A minibinder for a Spirosoma DUF4160 protein

The binder covers a mostly helical surface of a DUF4160 domain-containing protein from an unclassified Spirosoma. Two short helical stretches and their neighboring loops present tyrosines, a valine and assorted polar side chains to the first and third helices of the 69-residue binder.

Target sequence: MPTYFILSAWRYFARSYDLVYEPCHVHAQKGSRKLCKYWVFADGTIELADSKGLTKRELSTISAVISQEIETIKEAYESYCRQNRIAINYKTRRTIR

Starting binder sequence: MLSDEEAIAEFRKIMGKYAPYLSGDPKMIRKAAKEFRELAKKNDSPFSKIIKESIDELDKLAAEYEALQ

Backbone model:
């Protein structure tokens, strides 16, 4: 399980079994009750995928941290993929309209 | 022995089968880990590390749900 980093009691990570078939993503977790997931797009922007037990303020803070550290996260993800023989895959934004 | 490409394809099939249950069905999560154990016997390469990590993560996830029952 790749842990990208820990900041202010929040763990920013991905699950190994998710990375085999999902694009690059980041979970942020504090304790057992606060968890969210963000997609990482090829251009380095992010989008909330899911959350549980989090306030809007917490999500805004997490979003800002992920965005600030986005290049660190992308480098860690790509290194993990190369070490483990997984194709590097980023989610692509599409205009629905 | 499966190639990495073949093992990745099997891994994805197992995840597709069990993904709907990973949000709260520990019996199905344990079944997924069992299938990954069998897959790990068929691949001895850098990818097999991910298979083994995934087994550990799935067993821990199942245990978390079992503790809530």
């Amino acid at each position: 399980m790749p842990t990208y980093f820990i900041l202010s009691a929040w763990r920013y990570f991905a699950r190994s079994y998710d990375l085999v078939y999902e694009p690059c993503h980041v979970h942020a977790q504090k304790g057992s009750r606060k968890l969210c997931k963000y997609w990482v797009f090829a251009d380095g922007t992010i989008e909330l995928a899911d959350s549980k037990g989090l306030t809007k303020r917490e999500l805004s803070t997490i979003s800002a941290v992920i965005s600030q550290e986005i290049e660190t996260i992308k480098e860690a993800y790509e290194s993990y993929c190369r070490q483990n023989r997984i194709a590097i895959n980023y989610k692509t934004r599409r205009t629905i309209r | 022995m499966l190639s990495d490409e073949e093992a990745i394809a099997e891994f994805r099939k197992i995840m597709g089968k069990y993904a709907p249950y990973l949000s709260g069905d520990p019996k199905m999560i344990r079944k997924a880990a069992k299938e990954f154990r069998e897959l790990a016997k068929k691949n001895d390469s850098p990818f097999s590390k991910i298979i083994k990590e995934s087994i550990d993560e799935l067993d821990k996830l199942a245990a978390e749900y079992e503790a809530l029952q």

All structures here are computed, and so are the verdicts on binding drawn from them; nothing is measured. Each design makes a substitution in the binder and is compared with the baseline, the best design so far.

1. Binder Ser54, in helix 3, rests against target Tyr17 and hydrogen-bonds to its backbone. What does S54D do? Prediction: The design underperforms in silico, and no reliable pose emerges. Aspartate probably cannot replace the hydroxyl as a hydrogen-bond donor, and its charge would be costly to bury.

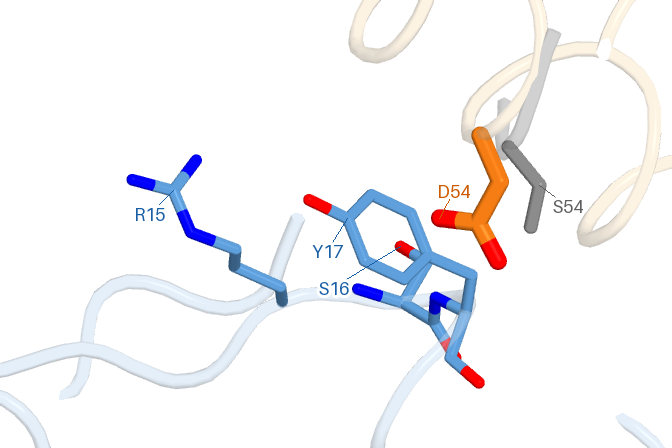
S54D laid onto the earlier design's pose near target Arg15, Ser16 and Tyr17, with the old side chain gray, the new one orange and target residues blue. Each close-up shows one of several predicted models, with close polar atoms joined by dashes; the discussion ignores those that don't recur across predictions.

2. Lys49, in the binder's third helix, only grazes target Asn84. How does K49G fare? Prediction: It ties with the baseline. Glycine still grazes Asn84, while binder Arg12 and Phe47 gain contact with target Tyr21 and Ile86, respectively. The lysine side chain seems to contribute little.

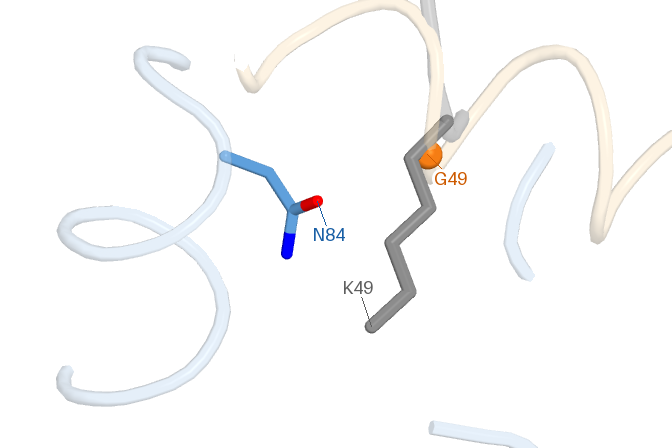
K49G with target Asn84.

3. Binder Glu57, in helix 3, lies against target Met1, Ser16 and Tyr17, hydrogen-bonding to the backbones of Met1 and Ser16 and to the Ser16 side chain. What follows from E57R? Prediction: In silico, the charge reversal underperforms, and the model cannot place the binder with confidence. The site likely needs a hydrogen-bond acceptor, whereas arginine's side chain is a donor.

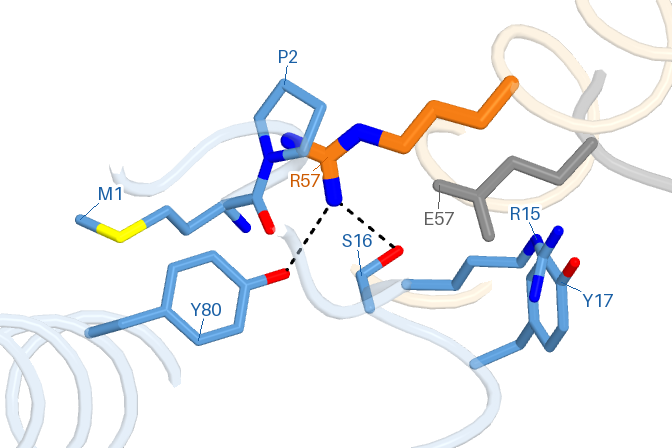
E57R with target Met1, Pro2, Arg15, Ser16, Tyr17 and Tyr80.

4. Binder Ile50, in helix 3, nestles among target Val20, Tyr80, Asn84 and Ile86. What happens with I50Y? Prediction: Computed performance holds level. Tyrosine keeps those neighbors, adds Ser16, and hydrogen-bonds to the backbones of Ser16 and Val20. The cost of accommodating a large ring may offset the new bonds.

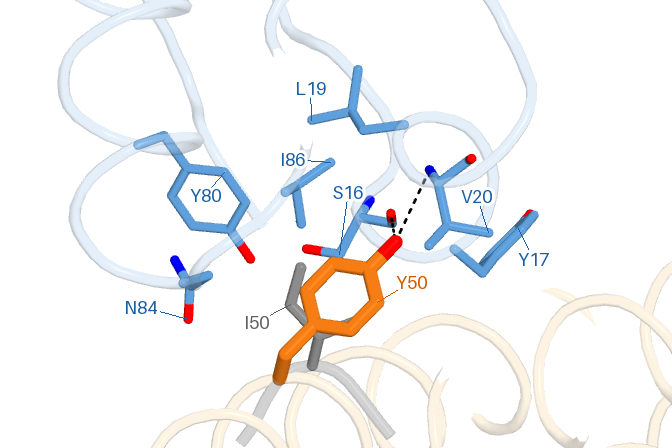
I50Y with target Ser16, Tyr17, Leu19, Val20, Tyr80, Asn84 and Ile86.

5. Leu22, in the binder's first helix, leans on target Tyr17. How does L22N compare? Prediction: The baseline outperforms it in silico, and its pose is uncertain. A short polar amide is presumably a poorer partner for the aromatic ring than leucine's hydrocarbon.

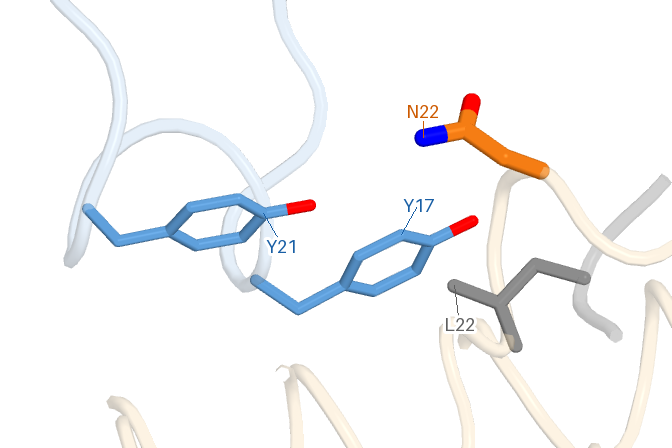
L22N laid onto the earlier design's pose near target Tyr17 and Tyr21.

6. Binder Asp4, early in helix 1, forms a salt bridge with target Arg85. What is the effect of D4E? Prediction: The design roughly matches the baseline, though without a trustworthy pose. Glutamate preserves the charge, but whether the bridge survives is unclear.

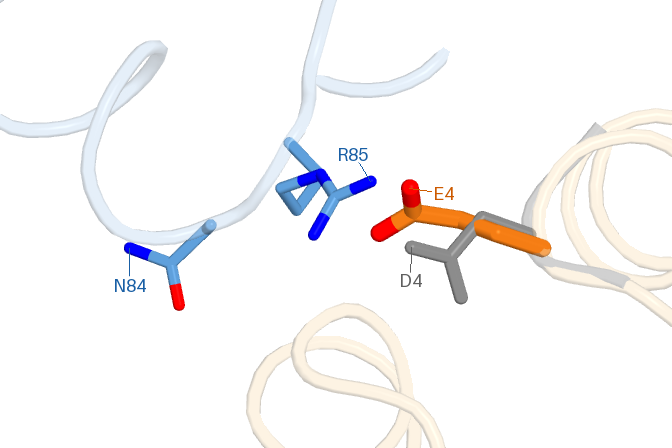
D4E laid onto the earlier design's pose near target Asn84 and Arg85.

7. Binder Pro20, in helix 1, has no consistent contact with the target. Does P20K change anything? Prediction: The computed outcome is about the same. Lysine also stays clear of the target, which probably explains the tolerance. Binder Arg12 and Phe47 again pick up target Tyr21 and Ile86, without evident benefit.

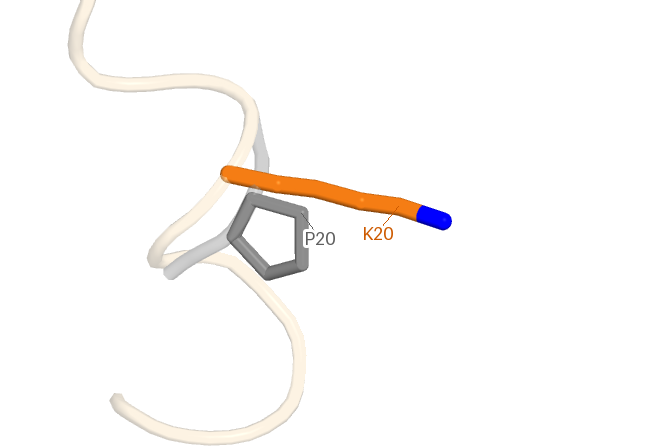
P20K, with no target residue close enough to be drawn.

8. D4M puts an uncharged side chain in place of the binder aspartate paired with target Arg85. What results? Prediction: The two designs come out even. Methionine lies against Arg85 with no salt bridge, suggesting that the charge pair is dispensable or that nonpolar contact makes up for it.

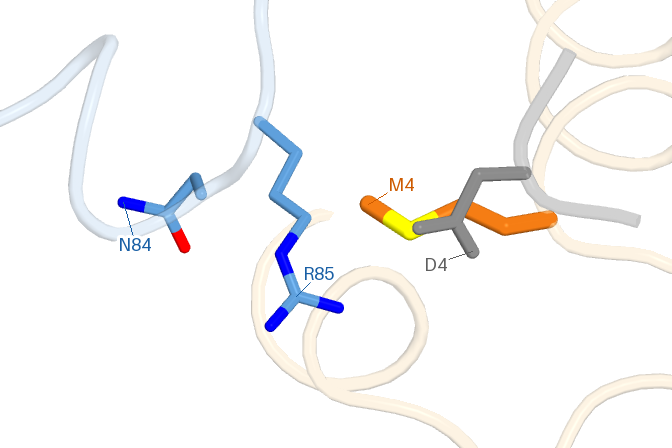
D4M with target Asn84 and Arg85.

9. Binder Phe11, in helix 1, presses against target Tyr17 and Val20. What does the added hydroxyl of F11Y do? Prediction: This design underperforms in silico and yields no dependable pose. The hydroxyl may crowd a snug nonpolar site or be buried without a partner.

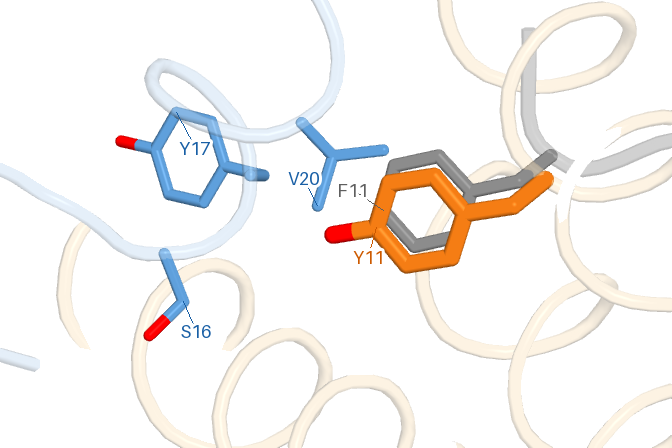
F11Y with target Ser16, Tyr17 and Val20.

10. Ala19, in the binder's first helix, makes no lasting contact with the target. How does A19Y perform? Prediction: It outperforms the baseline in silico by a wide margin and becomes the new baseline. Tyrosine settles against target Tyr21 and Glu22 and hydrogen-bonds to Glu22. The long aromatic side chain apparently extends the interface to surface that alanine cannot reach.

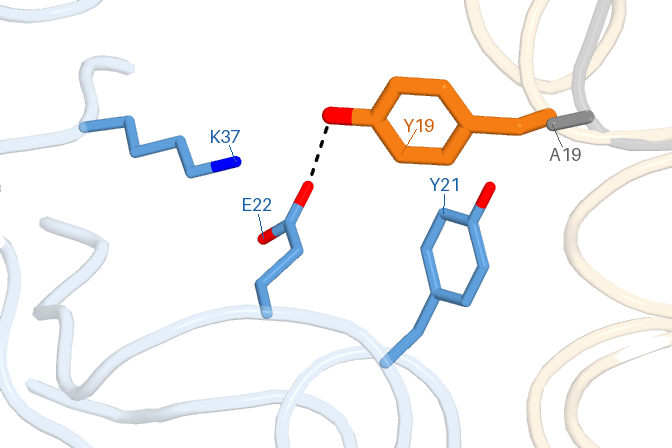
A19Y with target Tyr21, Glu22 and Lys37.

11. With A19Y carried forward, binder Pro46 in helix 3 touches target Arg85. What comes of P46E? Prediction: Neither design has the edge. Glutamate keeps the contact but forms no salt bridge, so opposite charges being close seems to add little here.

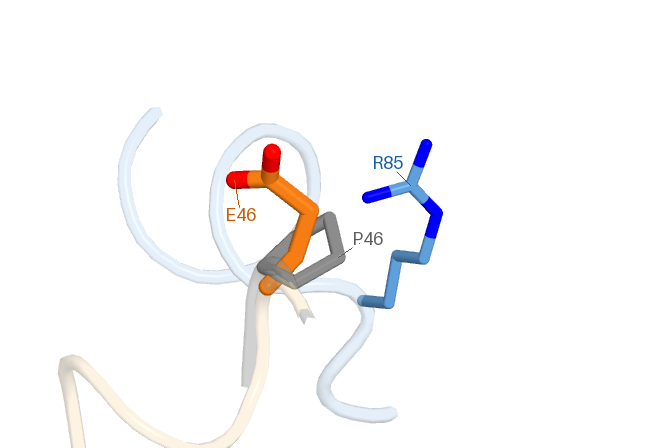
P46E with target Arg85.

12. In this baseline, binder Glu57 retains its hydrogen bonds to target Met1 and Ser16 and also touches Arg15 and Tyr17. What does E57S do? Prediction: It underperforms severely in silico. Serine keeps only the contact with Tyr17, and the hydrogen bonds vanish. Taken with E57R, this suggests that the position needs both glutamate's reach and its accepting carboxylate.

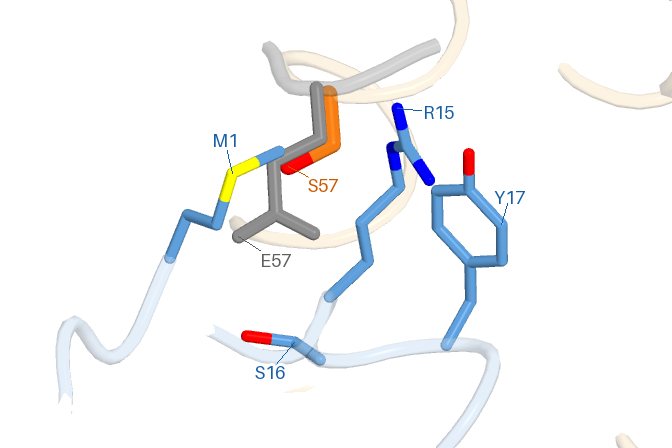
E57S with target Met1, Arg15, Ser16 and Tyr17.

13. P46D offers a shorter acid in place of the binder proline that rests on target Arg85. How does it fare? Prediction: The computed result is essentially unchanged. Aspartate touches Arg85 and does form a salt bridge. Water may compete for these charges, leaving little net gain from either acid.

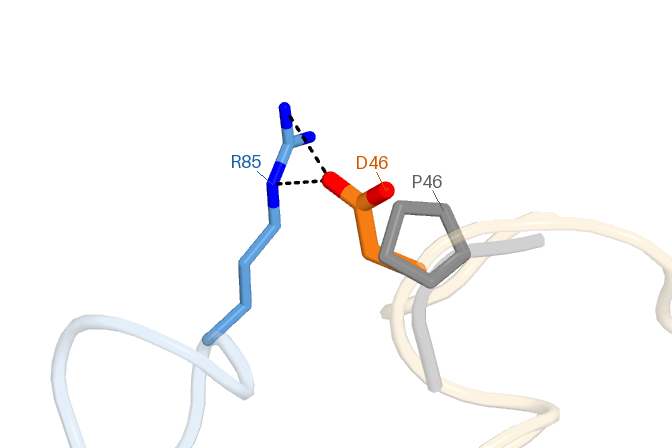
P46D with target Arg85.

14. Binder Ile50 still sits among target Val20, Tyr80, Asn84 and Ile86. What happens with I50N? Prediction: The design outperforms in silico and takes over as the baseline. Asparagine gives up Val20, touches Ser16, Asn84 and Ile86, and hydrogen-bonds to Tyr80 and the Ser16 backbone. Its own backbone bonds to Asn84, and binder Asp4 gains packing against target Arg85. Since tyrosine also reaches the Ser16 backbone without benefit, the advantage may lie in a compact amide that engages Tyr80 as well.

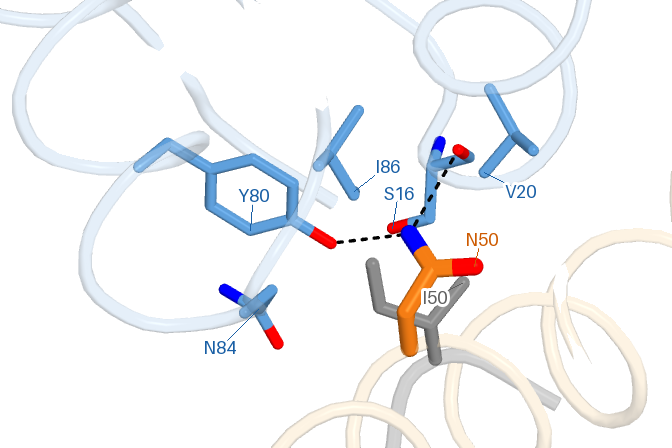
I50N with target Ser16, Val20, Tyr80, Asn84 and Ile86.

15. The baseline now carries A19Y/I50N, and its Leu58, in helix 3, lies against target Tyr17. What is the effect of L58E? Prediction: The design underperforms badly in silico, with no convincing pose. A carboxylate probably disrupts the nonpolar cradle around the ring, and may also unsettle the binder's own core.

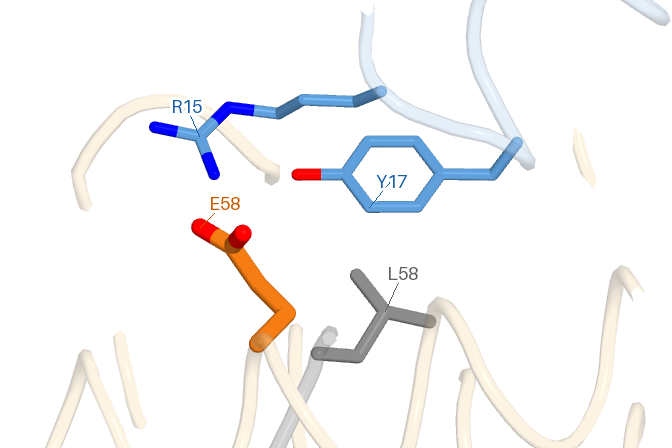
L58E laid onto the earlier design's pose near target Arg15 and Tyr17.

16. Binder Gly16, in helix 1, just brushes target Tyr21. How does G16D compare? Prediction: It is on a par with the baseline. Aspartate meets Tyr21 and hydrogen-bonds to it, but that bond may merely replace one to water.

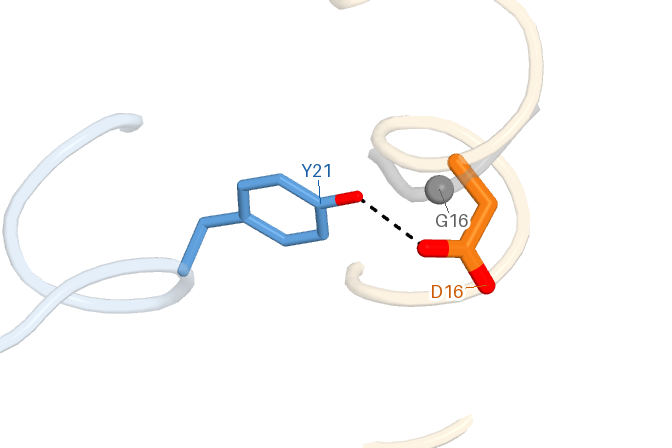
G16D with target Tyr21.

17. Binder Leu61, in helix 3, makes glancing contact with target Arg15 and Tyr17. What follows from L61F? Prediction: The baseline far outperforms it in silico. Phenylalanine sits more fully against both residues, while binder Asn50 loses its packing against target Ser16. The bulkier ring may push the helix out of position, though the contacts alone do not explain so large a drop.

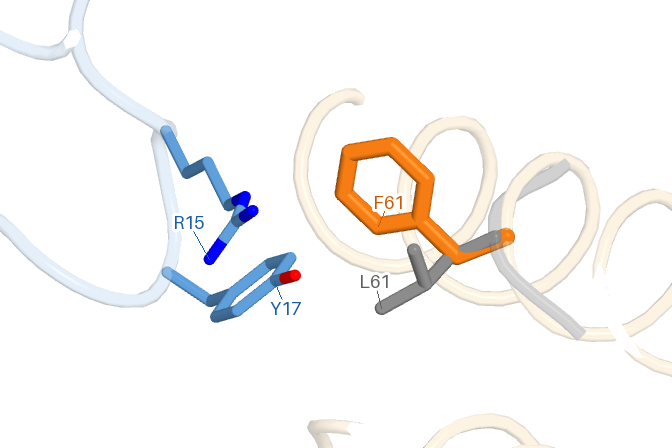
L61F with target Arg15 and Tyr17.

The best design overall is A19Y/I50N. It far outperforms the starting binder in silico, and its interface is predicted with confidence.

Final binder sequence: MLSDEEAIAEFRKIMGKYYPYLSGDPKMIRKAAKEFRELAKKNDSPFSKNIKESIDELDKLAAEYEALQ

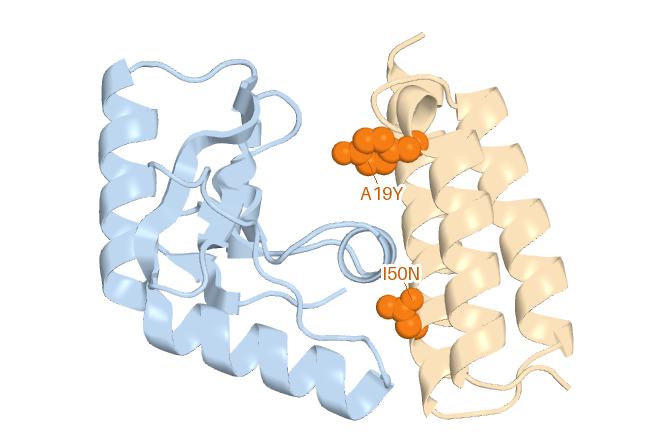
The whole final complex, with the target pale blue, the binder pale orange and side chains that differ from the start as orange spheres.

The predictions favor a binder that cradles target Tyr17 with nonpolar side chains: Phe11, Leu22 and Leu58, alongside the untested Met15. Beside that cradle they favor precise hydrogen bonding, with binder Ser54 meeting the Tyr17 backbone, Glu57 reaching Met1 and Ser16, and a compact Asn50 linking Ser16 to Tyr80. Tyrosine at binder position 19 brings the largest computed gain, covering target Tyr21 and bonding to Glu22.

Binder positions 4, 16, 20, 46 and 49 tolerate the substitutions tried, and extra negative charge near target Arg85 earns no predicted benefit. The changes to avoid, by these predictions, are added polarity at binder positions 11, 22 and 58, an acid at 54, a short or positive side chain at 57, and a bulky ring at 61.